The target is a TNase-like domain-containing protein from Gammaproteobacteria.

Target sequence: MSCAVFACVRPESETFGQVAVSQVVGIYDGDSITVTIDAWPGVIGQAIGVRVAGIDTPEIRAQCPQEKKRALAARLFTRRAVTQANSVTLMNIKRDKYFRLLADVCVDDRSLGALLVAQGLAVRYQGGKKISWCP

Starting nanobody, numbered sequentially along its chain: EVQLVESGGGVVQPGGSLRLSCAASGFTVNDYFMSWVRQAPGKGPEWVSSIIPDDDFTLYADSVKGRFTISRDNSKNTLYLQMNSLRPEDTALYYCAKEPLGPDDVGYSSQGTLVTVSS

Backbone model:
């Protein structure tokens, strides 16, 4: 069985480690979720935003109908993946300039980002100009 | 009133095929995200496939990709799941669902049809 294709890759040394998500409190879109981390001080870990690293999903507020429909599909996929998971873990955690976490999100040892890309619901993205999801 | 009535379940040998149907009333299938979900004995629900509104874009769980096909027939307001190359691990109660799109929307699911794949 080829589970390794979507497996979360343990980062090299000098990473910020990993943390278990205690509760997923909201899903904004396919690459943005809100979580609670009980292991962290409450002022930091309560209902904190997480952006899935290294990918971009279509925007929920897009004006073009095709992008909006794909954005809703990505959100549905992410909601199913996190709600069906026995565990959700953040890895390679960084802060972005909007006071969110930027992290790899693992659902039962599978990368959510990789799963979204495999479904055609996300593209690899490291910053810069975003692709168009509209024809 | 929203209703989803599924049919097509049964007993089949490994490698066989079945087609599940889910007839909808009270809403237009083409306007909503529609999904198939399955639940094997003693396990939690497992998402299988979805089709998005007014579009041929489809999504599949890795465990069924290439073997199962979701589709809809708007003239009959009916959702389908064509299941080919069935395996014993596909044994489950299969049900269809109208997915909620926002916080004020309500999801609905059918009661389910049993698919048993036995060797």
């Amino acid at each position: 069985m080829s589970c390794a294709v979507f497996a979360c890759v343990r980062p090299e040394s000098e990473t910020f480690g990993q943390v278990a998500v205690s509760q997923v409190v909201g899903i904004y879109d396919g690459d943005s979720i809100t979580v609670t981390i009980d292991a962290w001080p409450g002022v930091i870990g309560q209902a904190i935003g997480v952006r899935v690293a290294g990918i971009d999903t279509p925007e929920i507020r897009a004006q073009c109908p095709q992008e909006k429909k794909r954005a809703l599909a990505a959100r549905l996929f992410t909601r199913r993946a996190v709600t069906q998971a026995n565990s959700v873990t953040l890895m390679n955690i960084k802060r972005d300039k909007y006071f969110r976490l930027l992290a790899d999100v693992c659902v039962d040892d599978r990368s959510l980002g990789a799963l979204l890309v495999a479904q055609g619901l996300a593209v690899r993205y490291q910053g810069g100009k975003k692709i168009s999801w509209c024809p | 009133e929203v209703q989803l009535v599924e049919s097509g379940g049964g007993v089949v040998q490994p490698g066989g095929s079945l087609r599940l149907s889910c007839a909808a009333s009270g809403f237009t299938v083409n306007d909503y995200f529609m999904s198939w979900v399955r639940q094997a004995p003693g396990k939690g629900p497992e998402w299988v496939s979805s089709i998005i509104p007014d579009d041929d874009f489809t999504l599949y769980a890795d465990s069924v990709k290439g073997r199962f096909t979701i589709s809809r027939d708007n003239s009959k307001n009916t959702l389908y799941l064509q299941m080919n190359s069935l395996r014993p691990e596909d044994t489950a109660l299969y049900y269809c669902a109208k997915e909620p799109l926002g916080p004020d929307d309500v999801g609905y699911s059918s009661q389910g049809t049993l698919v048993t794949v036995s060797s």

Every structure and every effect on binding here is computed rather than measured, and reflects how a structure prediction model judges the interface.

## Position 53

What happens when the nanobody takes P53E, trading a proline for a glutamate? The mutant ranks worse than the start, which remains the working design. P53 makes a backbone hydrogen bond to the target's K69, whereas the mutant cannot be placed reliably on the target. An acid beside a lysine sounds attractive, but proline's rigid ring may be holding this loop in shape.

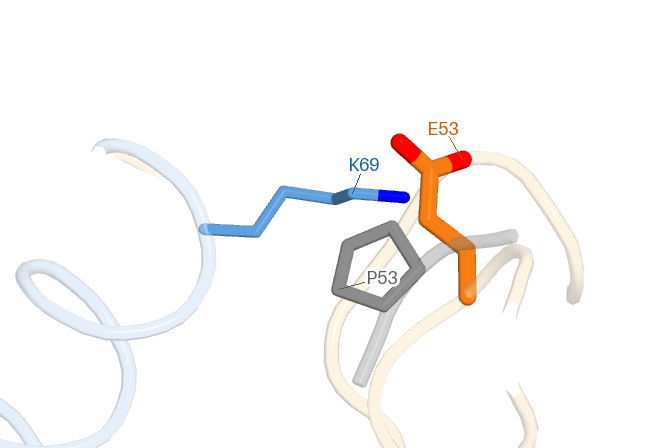
P53E is overlaid on the earlier pose beside target K69, with the old side chain gray, the new one orange and the target residue blue. These views use one predicted model apiece and draw its polar contacts as dashes; the text counts only contacts that most of the models share.

## Positions 57, 100 and 101

How does F57D/P100A/L101I fare? It is predicted to bind worse and is set aside. Beforehand, the binder's F57 rests against target R70 and L121, P100 grazes target R79, and L101 makes a backbone hydrogen bond to target R75. The mutant's placement is uncertain. Aspartate is a poor partner for a leucine, but any of the three mutations could be responsible.

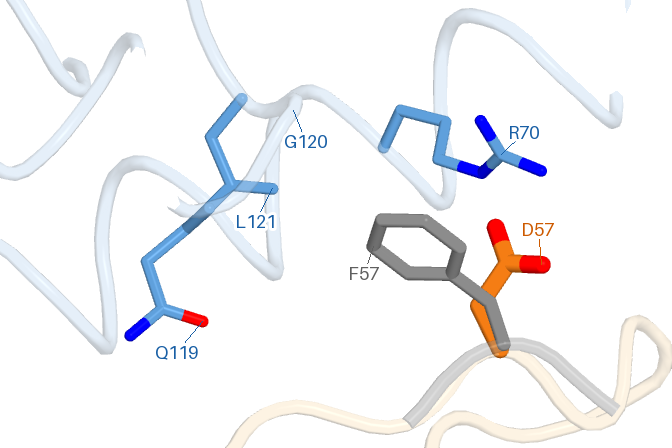
F57D is overlaid on the earlier pose, with target R70, Q119, G120 and L121.

## Positions 30, 57 and 107

What about N30D/F57I/G107E? This mutant ranks better and becomes the working design. Where G107 had no lasting contact, E107 forms a salt bridge with target R80. I57 only brushes target R70, and position 30 has no stable partner before or after. Elsewhere, the binder's I52 settles against target A73, while D54 loses its backbone hydrogen bond to target K69. The new charge pair is a plausible source of the gain, though the three mutations share the credit.

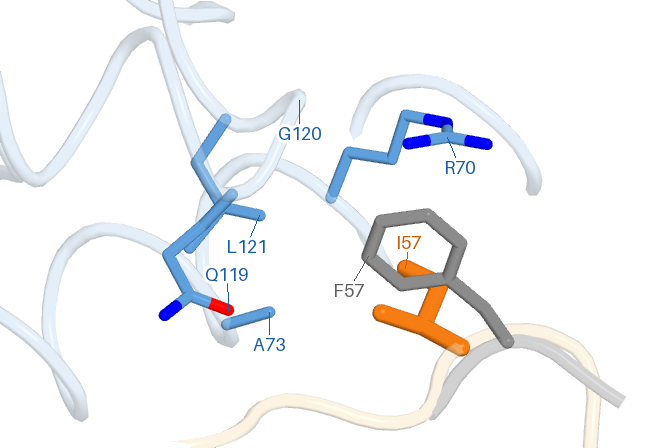
F57I is shown with target R70, A73, Q119, G120 and L121.

## Positions 57, 101 and 107

Does I57F/L101S/E107G help or hurt? It is predicted to be very harmful and is dropped. The working design has I57 near target R70, L101 hydrogen-bonded to target R75, and E107 paired with target R80; the mutant has no dependable binding mode. Two of the mutations restore starting residues, one at the cost of a salt bridge. Serine could still make a backbone bond, so its share of the damage is unclear.

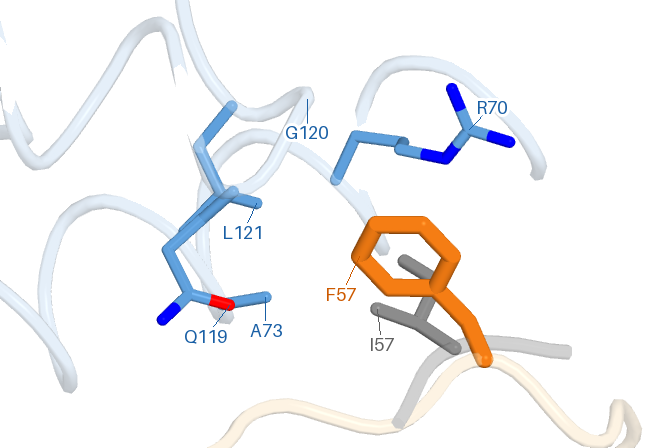
I57F appears alongside target R70, A73, Q119, G120 and L121.

## Positions 50, 53 and 99

Where does S50R/P53E/E99Y land? It ranks far worse, so the working design stands. The binder's S50 and P53 lightly touch target L76 and K69 respectively, while E99 lies against L76 and pairs with target R79 and R80. The model cannot settle on a position for the mutant. Removing an acid and adding a bulky arginine near this positive patch probably spoils both charge and fit, and P53E already ranks worse alone.

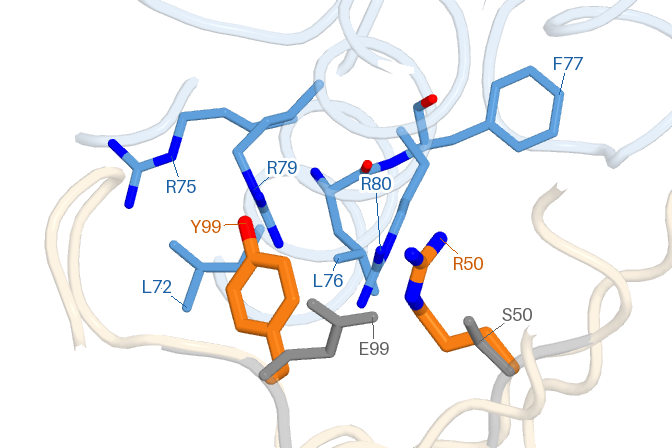
E99Y and S50R are overlaid on the earlier pose, with target residues including L76, R79 and R80.

## Positions 33, 54 and 56

What would you expect of F33Y/D54R/D56R? It is predicted to destabilize the complex greatly and is not kept. The binder's F33 sits on target L72, A73 and L76, D54 forms a salt bridge with target K69, and D56 has no regular partner. The new contacts are too uncertain to read, but the arginines may repel K69, and tyrosine would bring a polar hydroxyl to a hydrophobic patch.

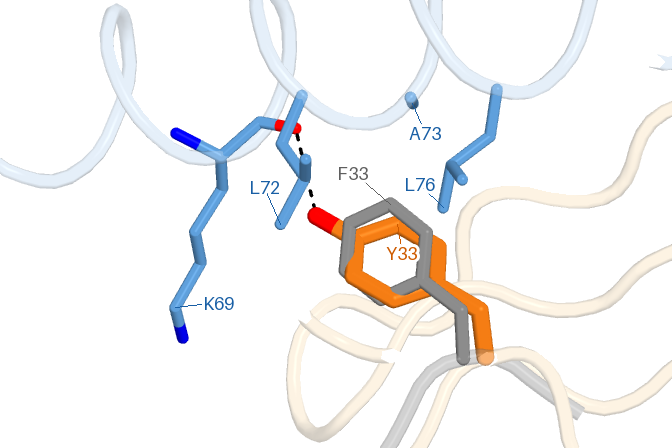
F33Y is shown among target K69, L72, A73 and L76.

## Position 99

Does E99D, which keeps the charge and shortens the side chain by one carbon, make a difference? The mutant is predicted to bind far worse, and E99 stays. Glutamate lies along target L76 and reaches both R79 and R80, whereas aspartate yields no trustworthy arrangement. Since this mutation comes alone, it suggests that length matters here, and that a negative charge is not enough.

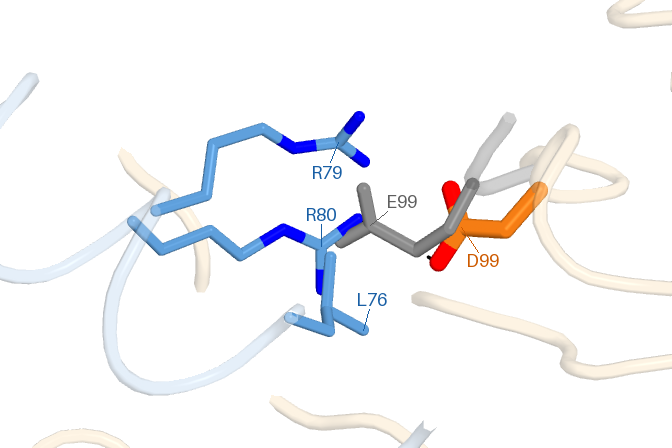
E99D is drawn with target L76, R79 and R80.

## Position 52

What does I52D do, replacing a hydrophobic side chain with a small acid? It ranks far better and becomes the working design. I52 rested on target A73, while D52 only skims target K69. Around it, the binder's I57 now packs against K69 and A73, and S50 against target L76, although D62 loses its contact with target F6. The smaller residue may let its neighbours sit closer while placing a negative charge near the lysine.

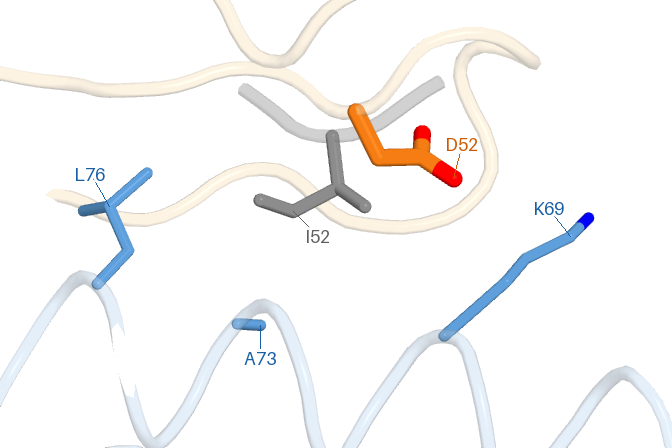
I52D is shown with target K69, A73 and L76.

## Positions 54, 56 and 107

And D54Q/D56E/E107Y? The combination is predicted to be strongly harmful and is discarded. In the working design, D54 and D56 both form salt bridges with target K69, and E107 pairs with target R79 and R80. The mutant finds no convincing position. It removes two acids and lengthens another, which probably disrupts charge pairing at both sites.

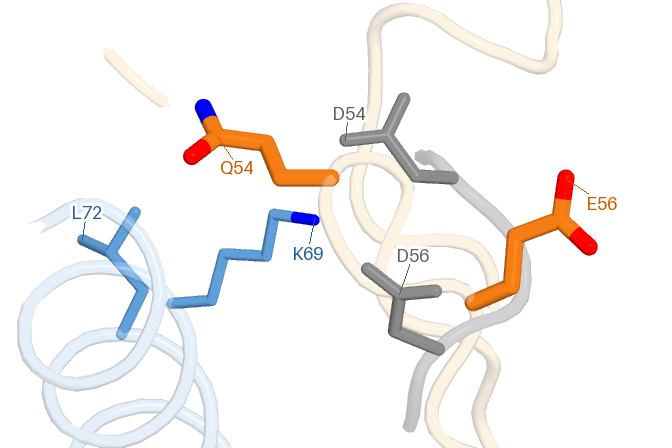
D54Q and D56E are overlaid on the earlier pose, with target K69 and L72.

## Position 29

How does V29F, a larger hydrophobic residue in place of a small one, turn out? It is predicted to be helpful and joins the working design. Neither valine nor phenylalanine makes lasting contact with the target, so the contacts do not explain the gain. One possibility is that the ring steadies the loop leading to the binder's F33.

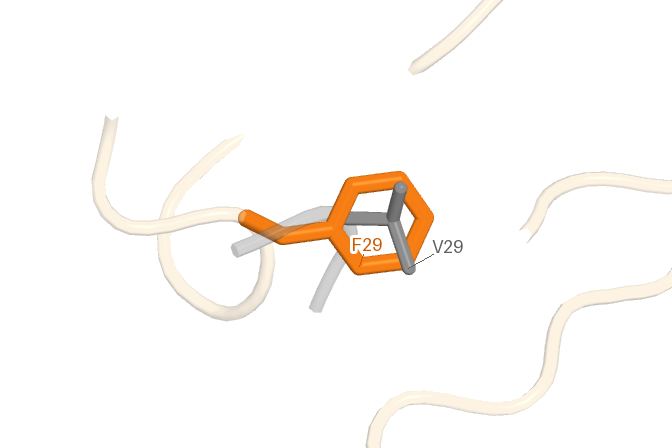
V29F is shown with no target residue close enough to be drawn.

## Positions 33, 52 and 107

What follows from F33Y/D52I/E107G? The mutant ranks far worse, leaving the working design unchanged. By now the binder's D52 forms a salt bridge with target K69, E107 pairs with target R79 and R80, and F33 covers target L72, A73 and L76. No reliable arrangement emerges after the mutations. Losing both acids could account for that, so the tyrosine cannot be judged separately.

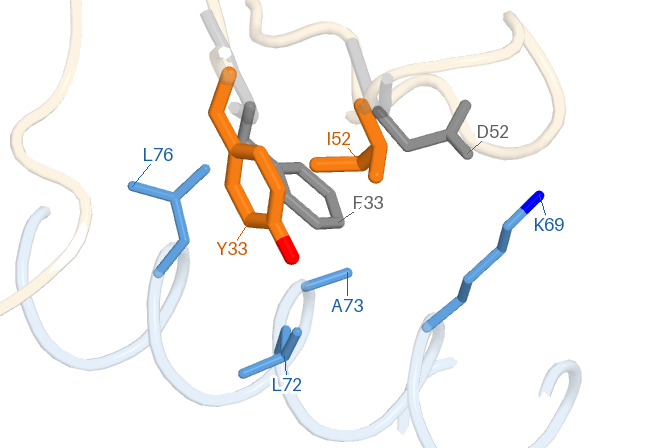
F33Y and D52I appear with target K69, L72, A73 and L76.

## Positions 52, 57 and 107

How does D52I/I57F/E107P compare? It is predicted to bind far worse and is left behind. I52 trades the salt bridge to target K69 for packing on A73. F57 leans on target R70 and L121, where I57 met K69, R70 and A73, and P107 loses the bridges to target R79 and R80. The binder's L59 gains contact with target Q119, but S50 no longer packs against target L76, and D56 loses its bridge to K69. The new packing apparently cannot make up for the lost interactions, most of them charge pairs.

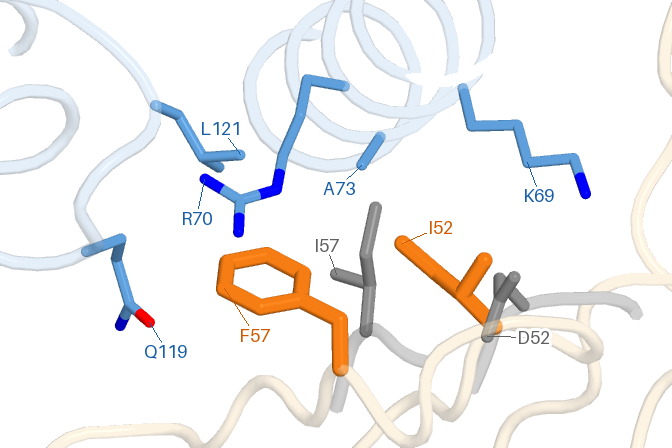
I57F and D52I are drawn with target K69, R70, A73, Q119 and L121.

## Positions 35, 100 and 101

Would you keep S35L/P100Q/L101Y? It ranks far worse, so it goes no further. The binder's S35 just reaches target L76 and R80, P100 rests on target R79, and L101 makes its backbone hydrogen bond to target R75. How the mutant would sit is unresolved. All three replacements are larger and may crowd the interface, and losing proline may also loosen the loop.

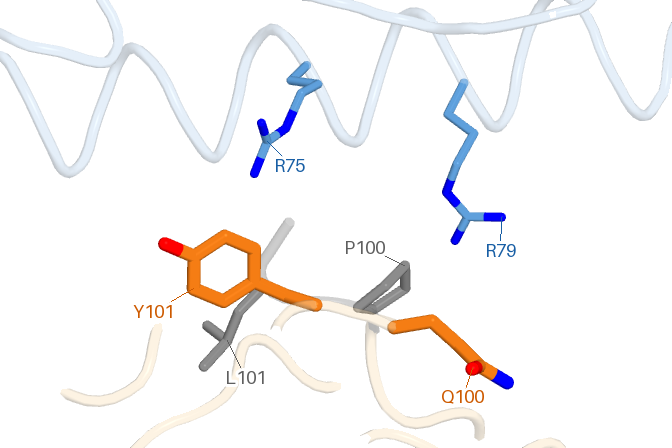
L101Y and P100Q are overlaid on the earlier pose, with target R75 and R79.

## Positions 33, 35 and 59

Which way does F33M/S35E/L59S go? It is predicted to destabilize the complex severely, and the working design holds. Before the change, F33 covers target L72, A73 and L76, S35 grazes target L76 and R80, and L59 meets target L121. The mutant cannot be positioned with confidence. It probably loses hydrophobic packing, and a glutamate at 35 may lack room despite the nearby arginine.

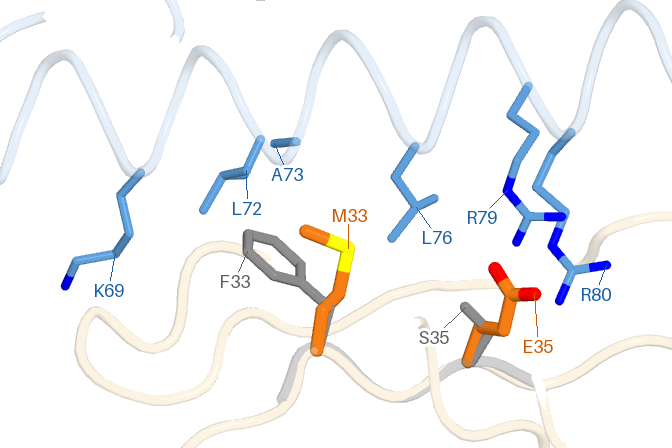
F33M and S35E are overlaid on the earlier pose, with target residues including L72, A73, L76 and R80.

## Positions 33, 52 and 99

What is the effect of F33D/D52E/E99D? The mutant ranks far worse and is not adopted. It puts a charge where F33 meets target L72, A73 and L76, and alters the reach of the acids paired with target K69, R79 and R80. Its own contacts cannot be assigned reliably. E99D alone is already predicted to be very harmful, so the cost of the other two mutations is unknown.

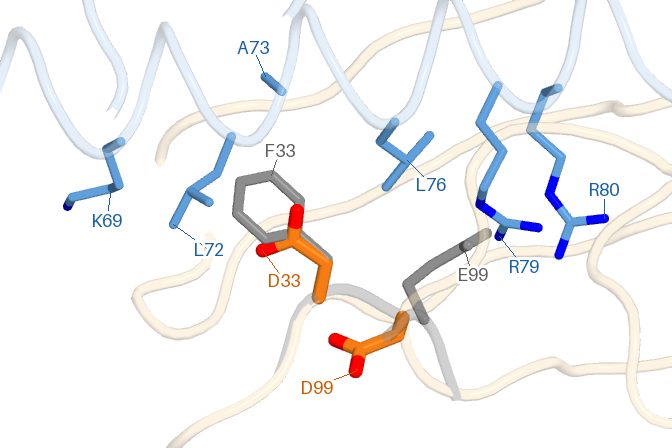
F33D and E99D are overlaid on the earlier pose, with target K69, L72, A73, L76, R79 and R80.

## What the target wants

The best design carries V29F/N30D/I52D/F57I/G107E. It ranks far better than the start, and its interface is predicted with confidence.

Final sequence: EVQLVESGGGVVQPGGSLRLSCAASGFTFDDYFMSWVRQAPGKGPEWVSSIDPDDDITLYADSVKGRFTISRDNSKNTLYLQMNSLRPEDTALYYCAKEPLGPDDVEYSSQGTLVTVSS

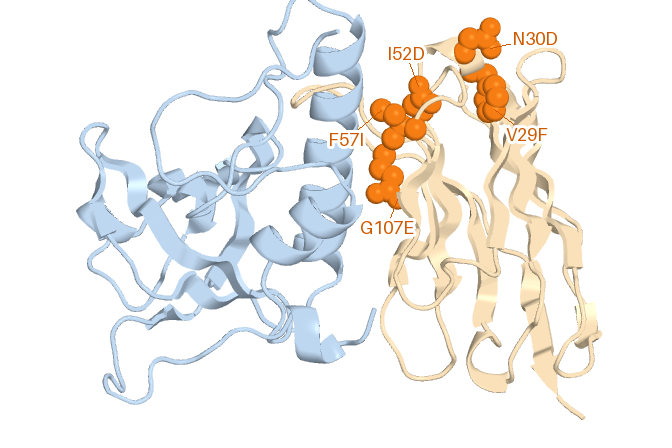
The whole final complex is shown with the target pale blue, the binder pale orange and the side chains that differ from the start as orange spheres.

The predictions favor a hydrophobic centre flanked by acids. The binder's F33 covers target L72, A73 and L76, with a small S50 also against L76. W47 lies on target F77 and R80, I57 on target K69, R70 and A73, L59 on target L121, and P100 on target R79. Backbone hydrogen bonds join the binder's W47, Y60 and L101 to target Q84, Q119 and R75 respectively, although W47 and Y60 are never varied.

On one flank, the binder's short acids D52, D54 and D56 gather around target K69. On the other, the longer E99 and E107 reach target R79 and R80. Single mutations give the clearest support to aspartate at 52 and glutamate at 99, followed by proline at 53 and, away from the interface, phenylalanine at 29.

The predictions argue against shortening E99 or putting glutamate at 53. Less certainly, because these mutations come in groups, they also disfavor removing the flanking acids, adding arginines near the target's positive residues, replacing F33, and enlarging the side chains at 35, 100 and 101.